# Mutating a minibinder against a bacterial nucleotidyltransferase domain-containing protein

The starting design is a helical minibinder of 91 residues that sits against a loop and the neighbouring helices and strand of its target, a bacterial nucleotidyltransferase domain-containing protein. Every structure and binding outcome described here is computed, not measured.

Starting design: MSEKEKRKKLKEKNVKYYEELQKALENKESKKKIIKKLDKWIDTLYKLGKVSKRKTKKIKRKYYKKLEKVEYKNISQEVDHIMFMVSKPLF

Target: MTPQTAIDTAVSQVVASSHPSRIIMFGSRAQGTETADSDLDILVIERHISSKVKEMVRLRQAVGNIGMAVDIMVASEKEVEEWGSLPGTALYWAIREGKVLYEAPH

In silico complex, binder last:
């Protein structure tokens, strides 16, 4: 499985398992500095999240084995609006410098 | 002062400390001064309730020793990594 096919699979599984407004790839793979051993770092933005820990575990399970380590960060739209502008934070960096892999219609 | 006003002021301090840290990096201030400014920025996240005190102590213990040993040319990258790790949601 190529890295791009693996990434596409992860996006498809997250979309099938949740109602993301956006999925953003960040970290080394978004910046083009990755190695073969680099994690796939994705931020999944959803309208509502009741438990971040449970949602991250659920989505990680839904993605399954794609031949690379996957690190999933989740944020609600409210969290993005309230906290996404704090400079230097992982959320800020992912939004500003990440690569959008999926954006829901409206 | 209301909770909303306290939060707003803490966010302003977070931005101020971030800017001071970036300026210290640009001005090539000592590693000791950079670590002190990074510490202030991290503490605003704790006060805002975005990270636990336990997590801030864990990150500081894990990474400040590394910062003191890293070559100066790489210090900005290591500071960015620490800010990312401390602000990454979860545990």
């Amino acid at each position: 499985m190529t890295p791009q096919t693996a990434i596409d699979t992860a996006v498809s599984q997250v979309v099938a398992s949740s109602h993301p407004s956006r999925i953003i790839m960040f970290g080394s793979r978004a910046q083009g500095t990755e190695t073969a051993d680099s994690d796939l770092d994705i931020l999944v933005i959803e309208r509502h999240i009741s438990s971040k820990v449970k949602e991250m575990v659920r989505l990680r399970q839904a993605v399954g084995n794609i031949g690379m380590a996957v690190d999933i960060m989740v944020a609600s739209e409210k969290e993005v609006e309230e906290w996404g502008s704090l400079p230097g934070t992982a959320l800020y960096w992912a939004i500003r410098e990440g690569k959008v892999l999926y954006e829901a219609p409206h | 002062m209301s909770e909303k006003e306290k939060r707003k002021k803490l966010k302003e301090k977070n931005v101020k400390y971030y800017e001071e840290l970036q300026k210290a990096l640009e001005n090539k201030e000592s590693k000791k001064k950079i670590i002190k400014k990074l510490d202030k920025w991290i503490d605003t996240l704790y006060k805002l309730g975005k990270v636990s005190k336990r997590k801030t102590k864990k990150i500081k213990r894990k990474y400040y020793k590394k910062l003191e040993k890293v070559e100066y040319k790489n210090i900005s990258q290591e500071v960015d990594h620490i800010m990312f790790m401390v602000s990454k949601p979860l545990f």

The target loop from Leu86 to Thr89 lies at the centre of the site. From the binder's first helix, Lys11, Val15 and Tyr18 line this loop, while Arg7 and Lys11 reach target Glu82 and Trp83. In the second helix, binder Trp41 rests against target Gly88 and Thr89. In the fourth, binder Met83, Phe84 and Ser87 cover target Gly88 to Ala90, and binder Lys88 pairs with target Asp71.

All mutations are in the binder. Each trial is compared with the current lead, initially the starting design.

## p.Tyr72Glu + p.Met83Lys

Does the p.Tyr72Glu + p.Met83Lys variant enhance binding to the target? No, predicted binding is about the same, and the current lead stays.

Binder position 72 has no lasting target contact with either residue. Binder Met83 lies against target Gly88, whereas Lys83 leans on target Trp93, as lysine's long hydrocarbon stem allows. The binder shifts, gaining hydrogen bonds to the backbone of target Pro87 but losing some first-helix contacts, changes that may cancel out.

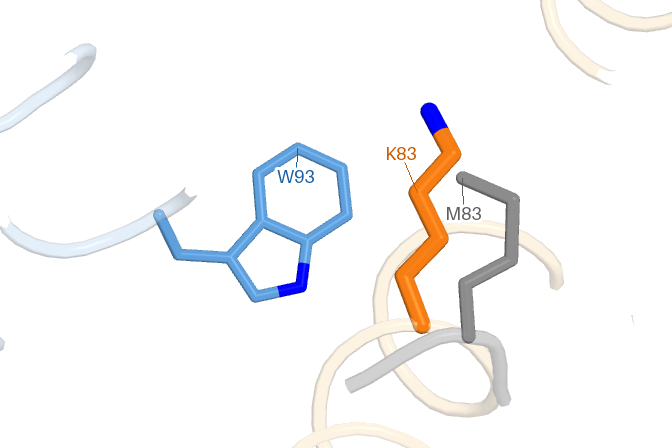
The p.Met83Lys site with target Trp93, the old binder overlaid on the new pose, shows the old side chain in gray, the new in orange and the target residue in blue. Throughout, dashed lines are the polar contacts of just the one model drawn; a bond that most other predictions lack is treated as absent in the text.

## p.Met83Gln

Does p.Met83Gln make this binder stickier? No, it is predicted to be less sticky, and the mutation is dropped.

Binder Gln83 gives up methionine's contact with target Gly88 and only grazes target Trp93. The binder shifts much as in the previous trial, so the polar amide's poorer packing may explain the loss.

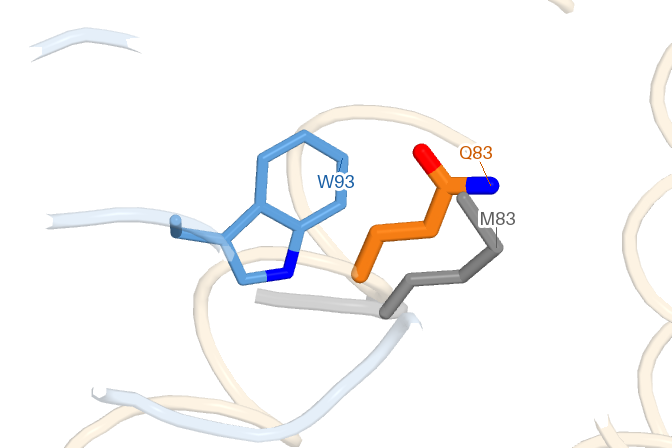
The p.Met83Gln site with target Trp93, the old binder overlaid on the new pose.

## p.Ser87His

Is it true, as a colleague thinks, that the p.Ser87His variant binds more poorly than the current lead? Yes, predicted binding is far poorer, and the variant is set aside.

Binder Ser87 fits against target Thr89 and hydrogen-bonds to the backbone of target Ala90. With histidine, the binder cannot be placed reliably. The ring is plausibly too bulky for a spot so near the target's main chain.

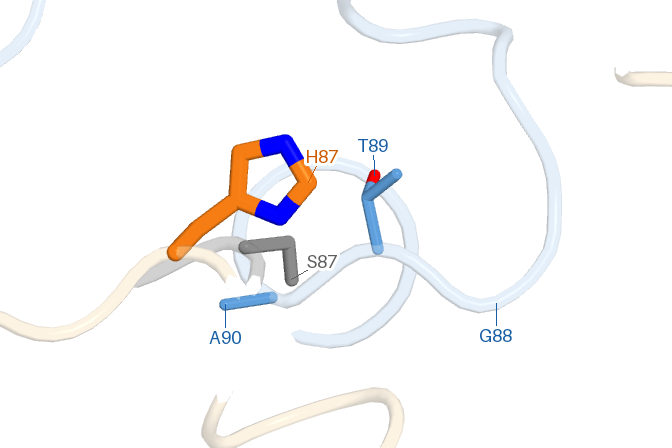
The p.Ser87His variant overlaid on the earlier pose, with target Gly88, Thr89 and Ala90.

## p.Ser87Val

How does p.Ser87Val change affinity? It is predicted to lower it sharply, so serine stays.

Again, no dependable bound arrangement emerges. Valine is smaller than histidine, but it is branched and lacks the hydroxyl that serine offers target Ala90. Both size and hydrogen bonding may therefore matter here.

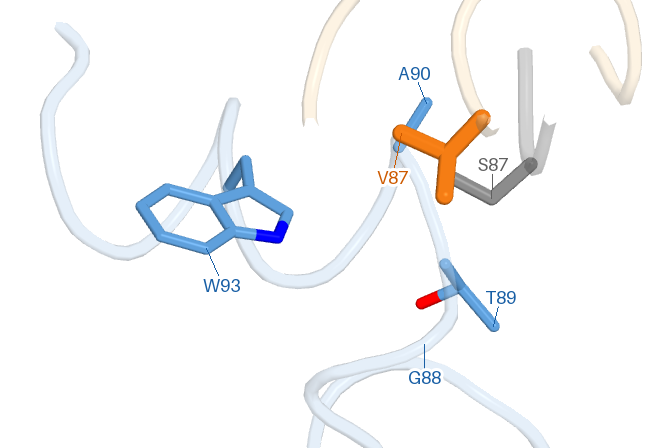
The p.Ser87Val site with target Gly88, Thr89, Ala90 and Trp93.

## p.Arg7Asn + p.Lys50Glu

Would p.Arg7Asn + p.Lys50Glu help or hurt the interaction? The pair hurts the modelled interaction badly and is discarded.

In the current lead, binder Arg7 forms a salt bridge with target Glu82, and both it and binder loop residue Lys50 touch target Trp83. The variant's placement is uncertain. Removing positive charge and adding negative charge near an acidic target residue is a likely cause, though neither mutation can be blamed individually.

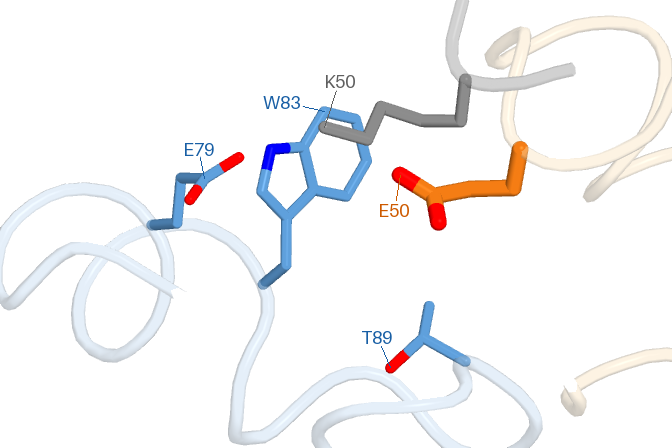
The p.Lys50Glu site with target Glu79, Trp83 and Thr89.

## p.Tyr18Asp

Does p.Tyr18Asp sacrifice binding strength? Yes, a great deal of predicted strength is lost, and tyrosine is retained.

Binder Tyr18 covers target Pro87 and Gly88, which offer a good surface for an aromatic ring. The aspartate variant yields no trustworthy complex, presumably because a short, charged side chain cannot replace that cover.

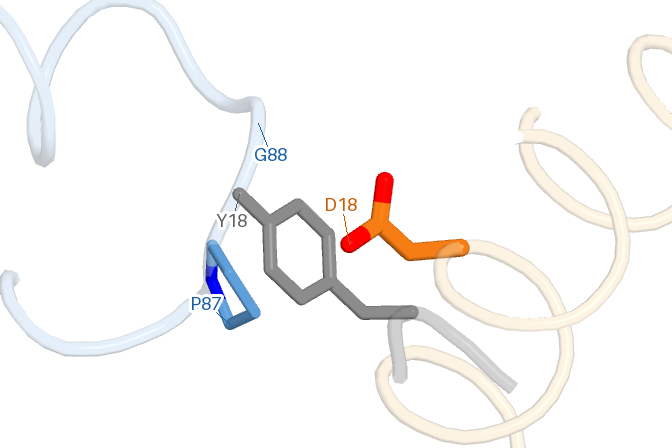
The p.Tyr18Asp site with target Pro87 and Gly88.

## p.Trp41Tyr

Does the p.Trp41Tyr variant enhance binding? Yes, it enhances predicted binding and becomes the current lead.

Where binder Trp41 presses against target Gly88 and Thr89, Tyr41 hydrogen-bonds to the backbone of target Pro87. Loops often leave carbonyl oxygens exposed, and tyrosine's hydroxyl can donate to one. That bond appears to outweigh the lost packing, including that of binder Lys50 against target Trp83.

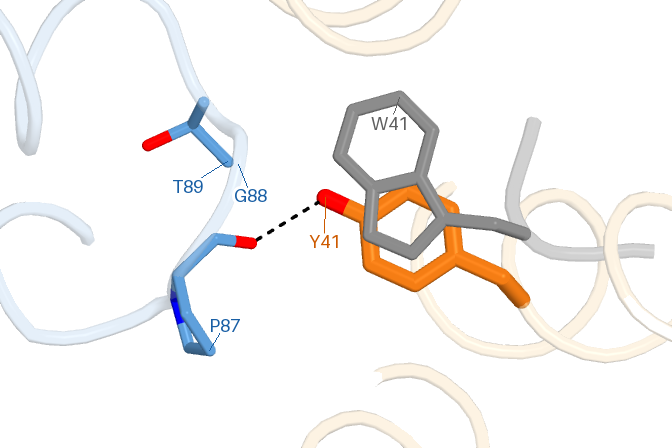
The p.Trp41Tyr site with target Pro87, Gly88 and Thr89.

## p.Lys11Arg + p.Met83Gln

Does p.Lys11Arg + p.Met83Gln make the binder stickier? No, it is computed to be far less sticky, and neither mutation is kept.

Binder Lys11 holds target Glu82 through a salt bridge and a backbone hydrogen bond and touches target Leu86, while binder Met83 meets target Gly88. The variant has no reliable position on the target. Arginine's broader tip may fit poorly, but Gln83 is already unfavourable in the starting design, so arginine's share is unknown.

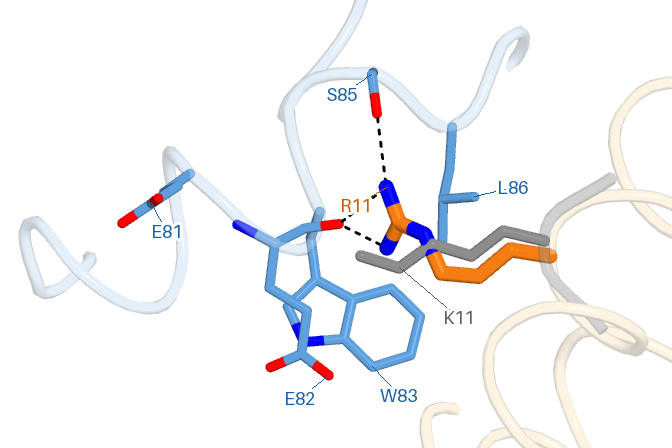
The p.Lys11Arg site with target Glu81, Glu82, Trp83, Ser85 and Leu86.

## p.Met83Gln in the Tyr41 design

Is a colleague right to suspect that p.Met83Gln alone weakens the current lead? Yes, predicted binding is much weaker, and methionine stays.

Binder Gln83 only brushes target Gly88, and the backbone of binder Phe91 loses its hydrogen bond to target Lys52. Glutamine could thus account for the previous result without help from arginine. Its penalty is larger here than in the starting design, showing that a mutation's cost depends on the surrounding sequence.

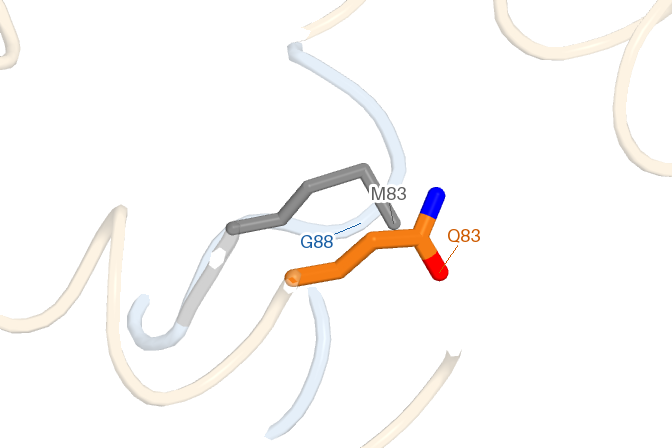
The p.Met83Gln site with target Gly88.

## p.Gly49Met + p.Asp80Arg

How does p.Gly49Met + p.Asp80Arg change affinity? It raises predicted affinity, and the variant becomes the current lead.

At the end of the binder's second helix, Gly49 scarcely reaches target Trp83, but Met49 lies against its ring. In the fourth helix, binder Asp80 has no stable partner, whereas Arg80 forms a salt bridge with target Glu97. Binder Arg7 and Lys11 also gain contact with target Trp83, although binder Met83 leaves target Gly88. Both mutations suit their surroundings, and their contributions cannot be separated.

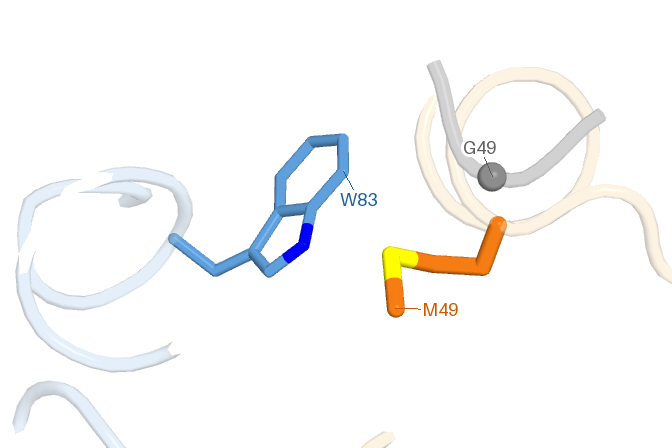
The p.Gly49Met site with target Trp83.

## p.Tyr18Phe + p.Tyr41Ser

Would p.Tyr18Phe + p.Tyr41Ser help or hurt? The pair is predicted to hurt severely and is not adopted.

Binder Phe18 still covers target Pro87 and Gly88 and also reaches target Trp93. Binder Ser41, however, loses tyrosine's hydrogen bond to target Pro87 and finds no replacement, while binder Arg7 and Lys11 come off target Trp83. Shortening residue 41 seems the likelier cause, but this trial does not isolate it.

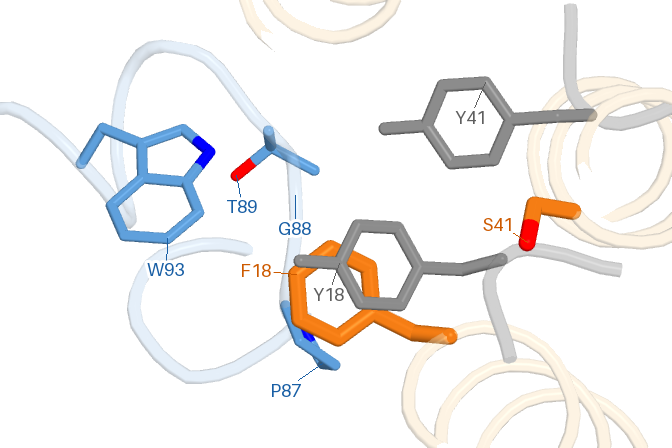
The p.Tyr18Phe + p.Tyr41Ser sites with target Pro87, Gly88, Thr89 and Trp93.

## p.Phe91Ala

Does p.Phe91Ala sacrifice binding strength? Yes, computed strength falls, so phenylalanine remains.

Phe91, the binder's last residue, sets its ring against target Trp83 and Leu91 while its backbone hydrogen-bonds to target Lys52. Ala91 holds none of these contacts, and binder Arg7 and Met49 also lose touch with target Trp83. The ring may anchor the tail and support the neighbouring packing.

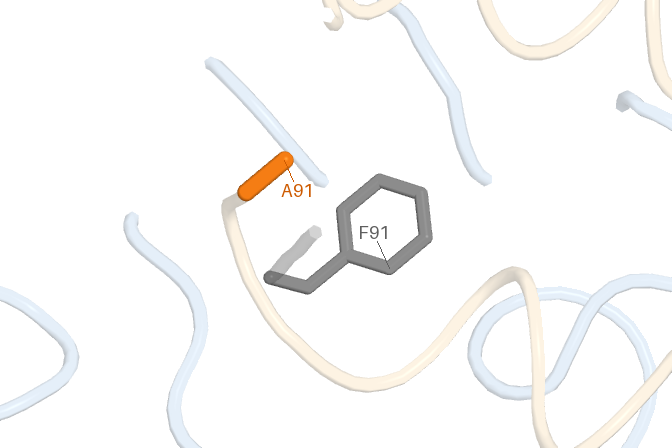
The p.Phe91Ala site, the old binder overlaid on the new pose, with no target residue near enough to draw.

## p.Glu29Ala

Does the p.Glu29Ala variant enhance binding? No, predicted binding is essentially unaltered, and the current lead stands.

Position 29 lies in a binder loop where neither residue engages the target consistently, which probably explains why removing the charge matters little.

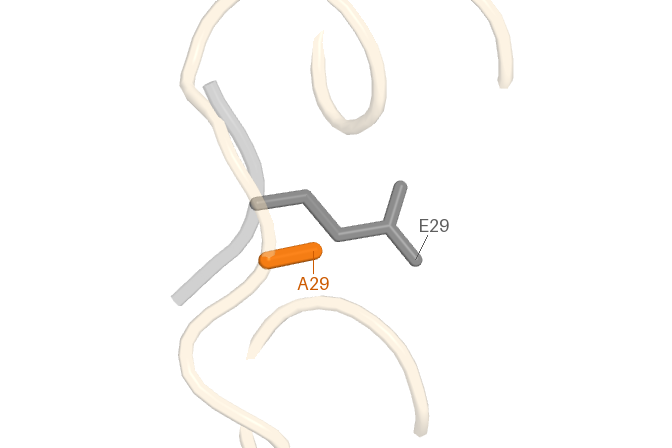
The p.Glu29Ala site, with no target residue near enough to draw.

## p.Asn14Val

Does p.Asn14Val make the binder stickier? Yes, it is modelled as stickier and becomes the current lead.

In the binder's first helix, Asn14 only skims target Leu86 and Pro87. Val14 nestles against that leucine, and binder Met83 regains target Gly88. A compact hydrophobic side chain is probably a better partner for leucine than a polar amide.

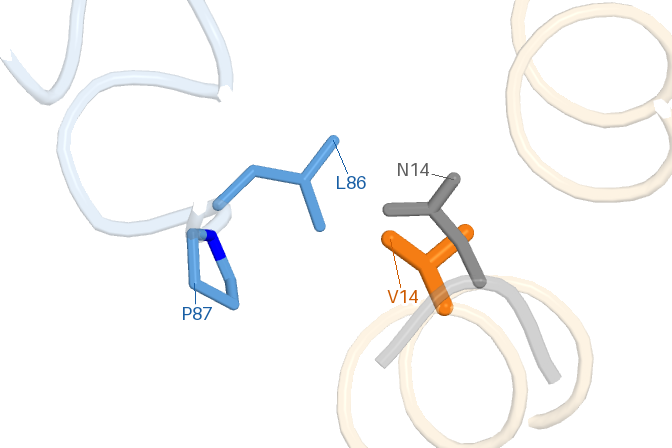
The p.Asn14Val site with target Leu86 and Pro87.

## p.Ser87Leu

Does the p.Ser87Leu variant bind more poorly than the current lead, as a colleague believes? Yes, it is predicted to bind far more poorly and is dropped.

Binder Leu87 still touches target Thr89 but loses the hydrogen bond to target Ala90. Binder Met83 and Phe91 also part from target Gly88 and Trp83, respectively. Together with histidine and valine, leucine suggests that this position needs a small hydrogen-bonding side chain.

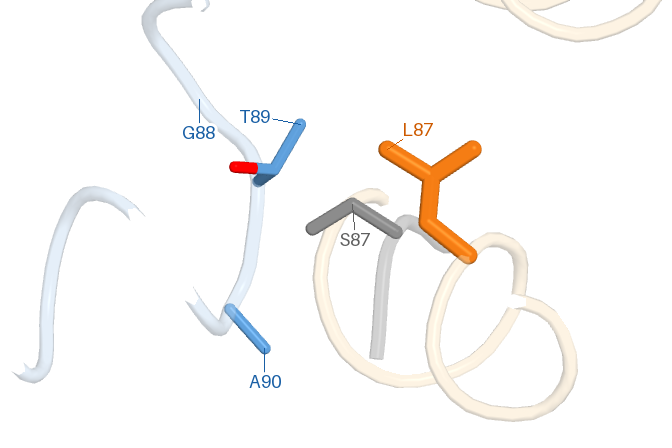
The p.Ser87Leu site with target Gly88, Thr89 and Ala90.

## p.Leu45Glu

How does p.Leu45Glu change affinity? Expected affinity drops steeply, and leucine is kept.

Leu45, in the binder's second helix, sits against target Thr89. Glu45 makes only glancing contact with target Gly88 and Thr89, and binder Met83 slips off that glycine. A carboxylate is costly to withdraw from water, and this uncharged stretch of loop probably offers little in return.

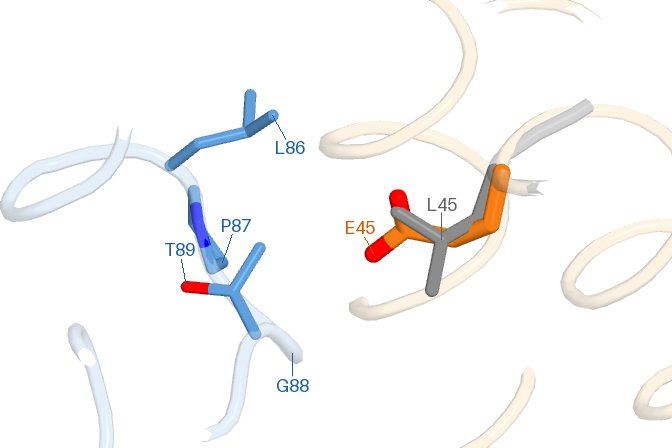
The p.Leu45Glu site with target Leu86, Pro87, Gly88 and Thr89.

## p.Lys8Glu + p.Met83Leu

Would p.Lys8Glu + p.Met83Leu help or hurt? Neither, really: predicted binding is comparable, and the current lead is unchanged.

Binder position 8, in the first helix, has no persistent target contact with either charge. Binder Leu83 trades target Gly88 for Trp93, which binder Phe84 now touches too. Like lysine earlier, leucine seems to compensate through alternative packing, although both are tested only alongside another mutation.

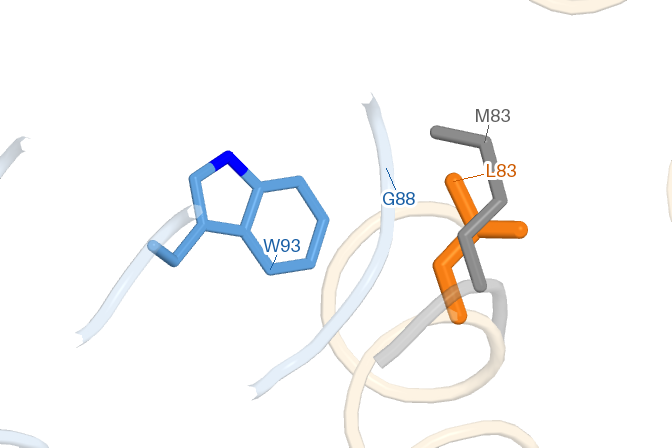
The p.Met83Leu site with target Gly88 and Trp93.

## p.Met49Leu

Does p.Met49Leu sacrifice binding strength? No, predicted strength is preserved, though without a gain the current lead keeps methionine.

Binder Leu49 rests on target Trp83 as Met49 does, suggesting that either hydrophobic side chain can serve this ring.

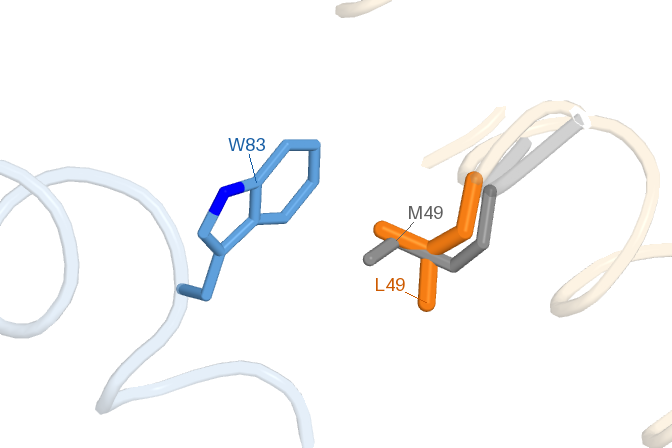
The p.Met49Leu site with target Trp83.

## p.Asn14Val + p.Trp41Tyr + p.Gly49Met + p.Asp80Arg

The best design overall carries these four mutations. Its predicted binding is far better than the starting design's, and its interface is modelled with confidence.

Final design: MSEKEKRKKLKEKVVKYYEELQKALENKESKKKIIKKLDKYIDTLYKLMKVSKRKTKKIKRKYYKKLEKVEYKNISQEVRHIMFMVSKPLF

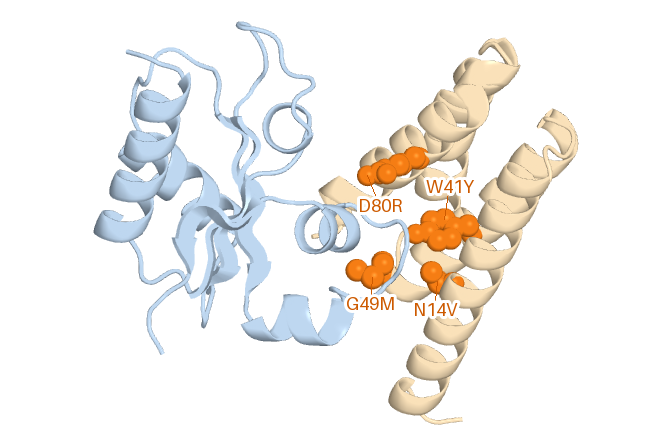
The whole final complex, with the target in pale blue, the binder in pale orange and side chains that differ from the start as orange spheres.

The predictions favor a binder that surrounds the target's Leu86 to Thr89 loop with nonpolar surface and hydrogen-bonds to the backbone in and beside it. Binder Val14, Val15, an aromatic ring at 18, Leu45 and Met83 supply the surface. Binder Tyr41 and the small Ser87 supply the bonds, to target Pro87 and Ala90 respectively.

Around this centre, they favor methionine or leucine at binder position 49 and phenylalanine at 91, both against target Trp83. Positive binder residues meet the target's acidic ones: Lys11 with Glu82, Arg80 with Glu97 and Lys88 with Asp71, although no trial isolates these salt bridges.

In the binder, the predictions argue against larger residues at 87, acidic residues at 18 or 45, glutamine at 83 and loss of the ring at 91. On the less direct evidence of paired mutations, they also discourage shortening Tyr41 and replacing the positive charges at 7 and 50.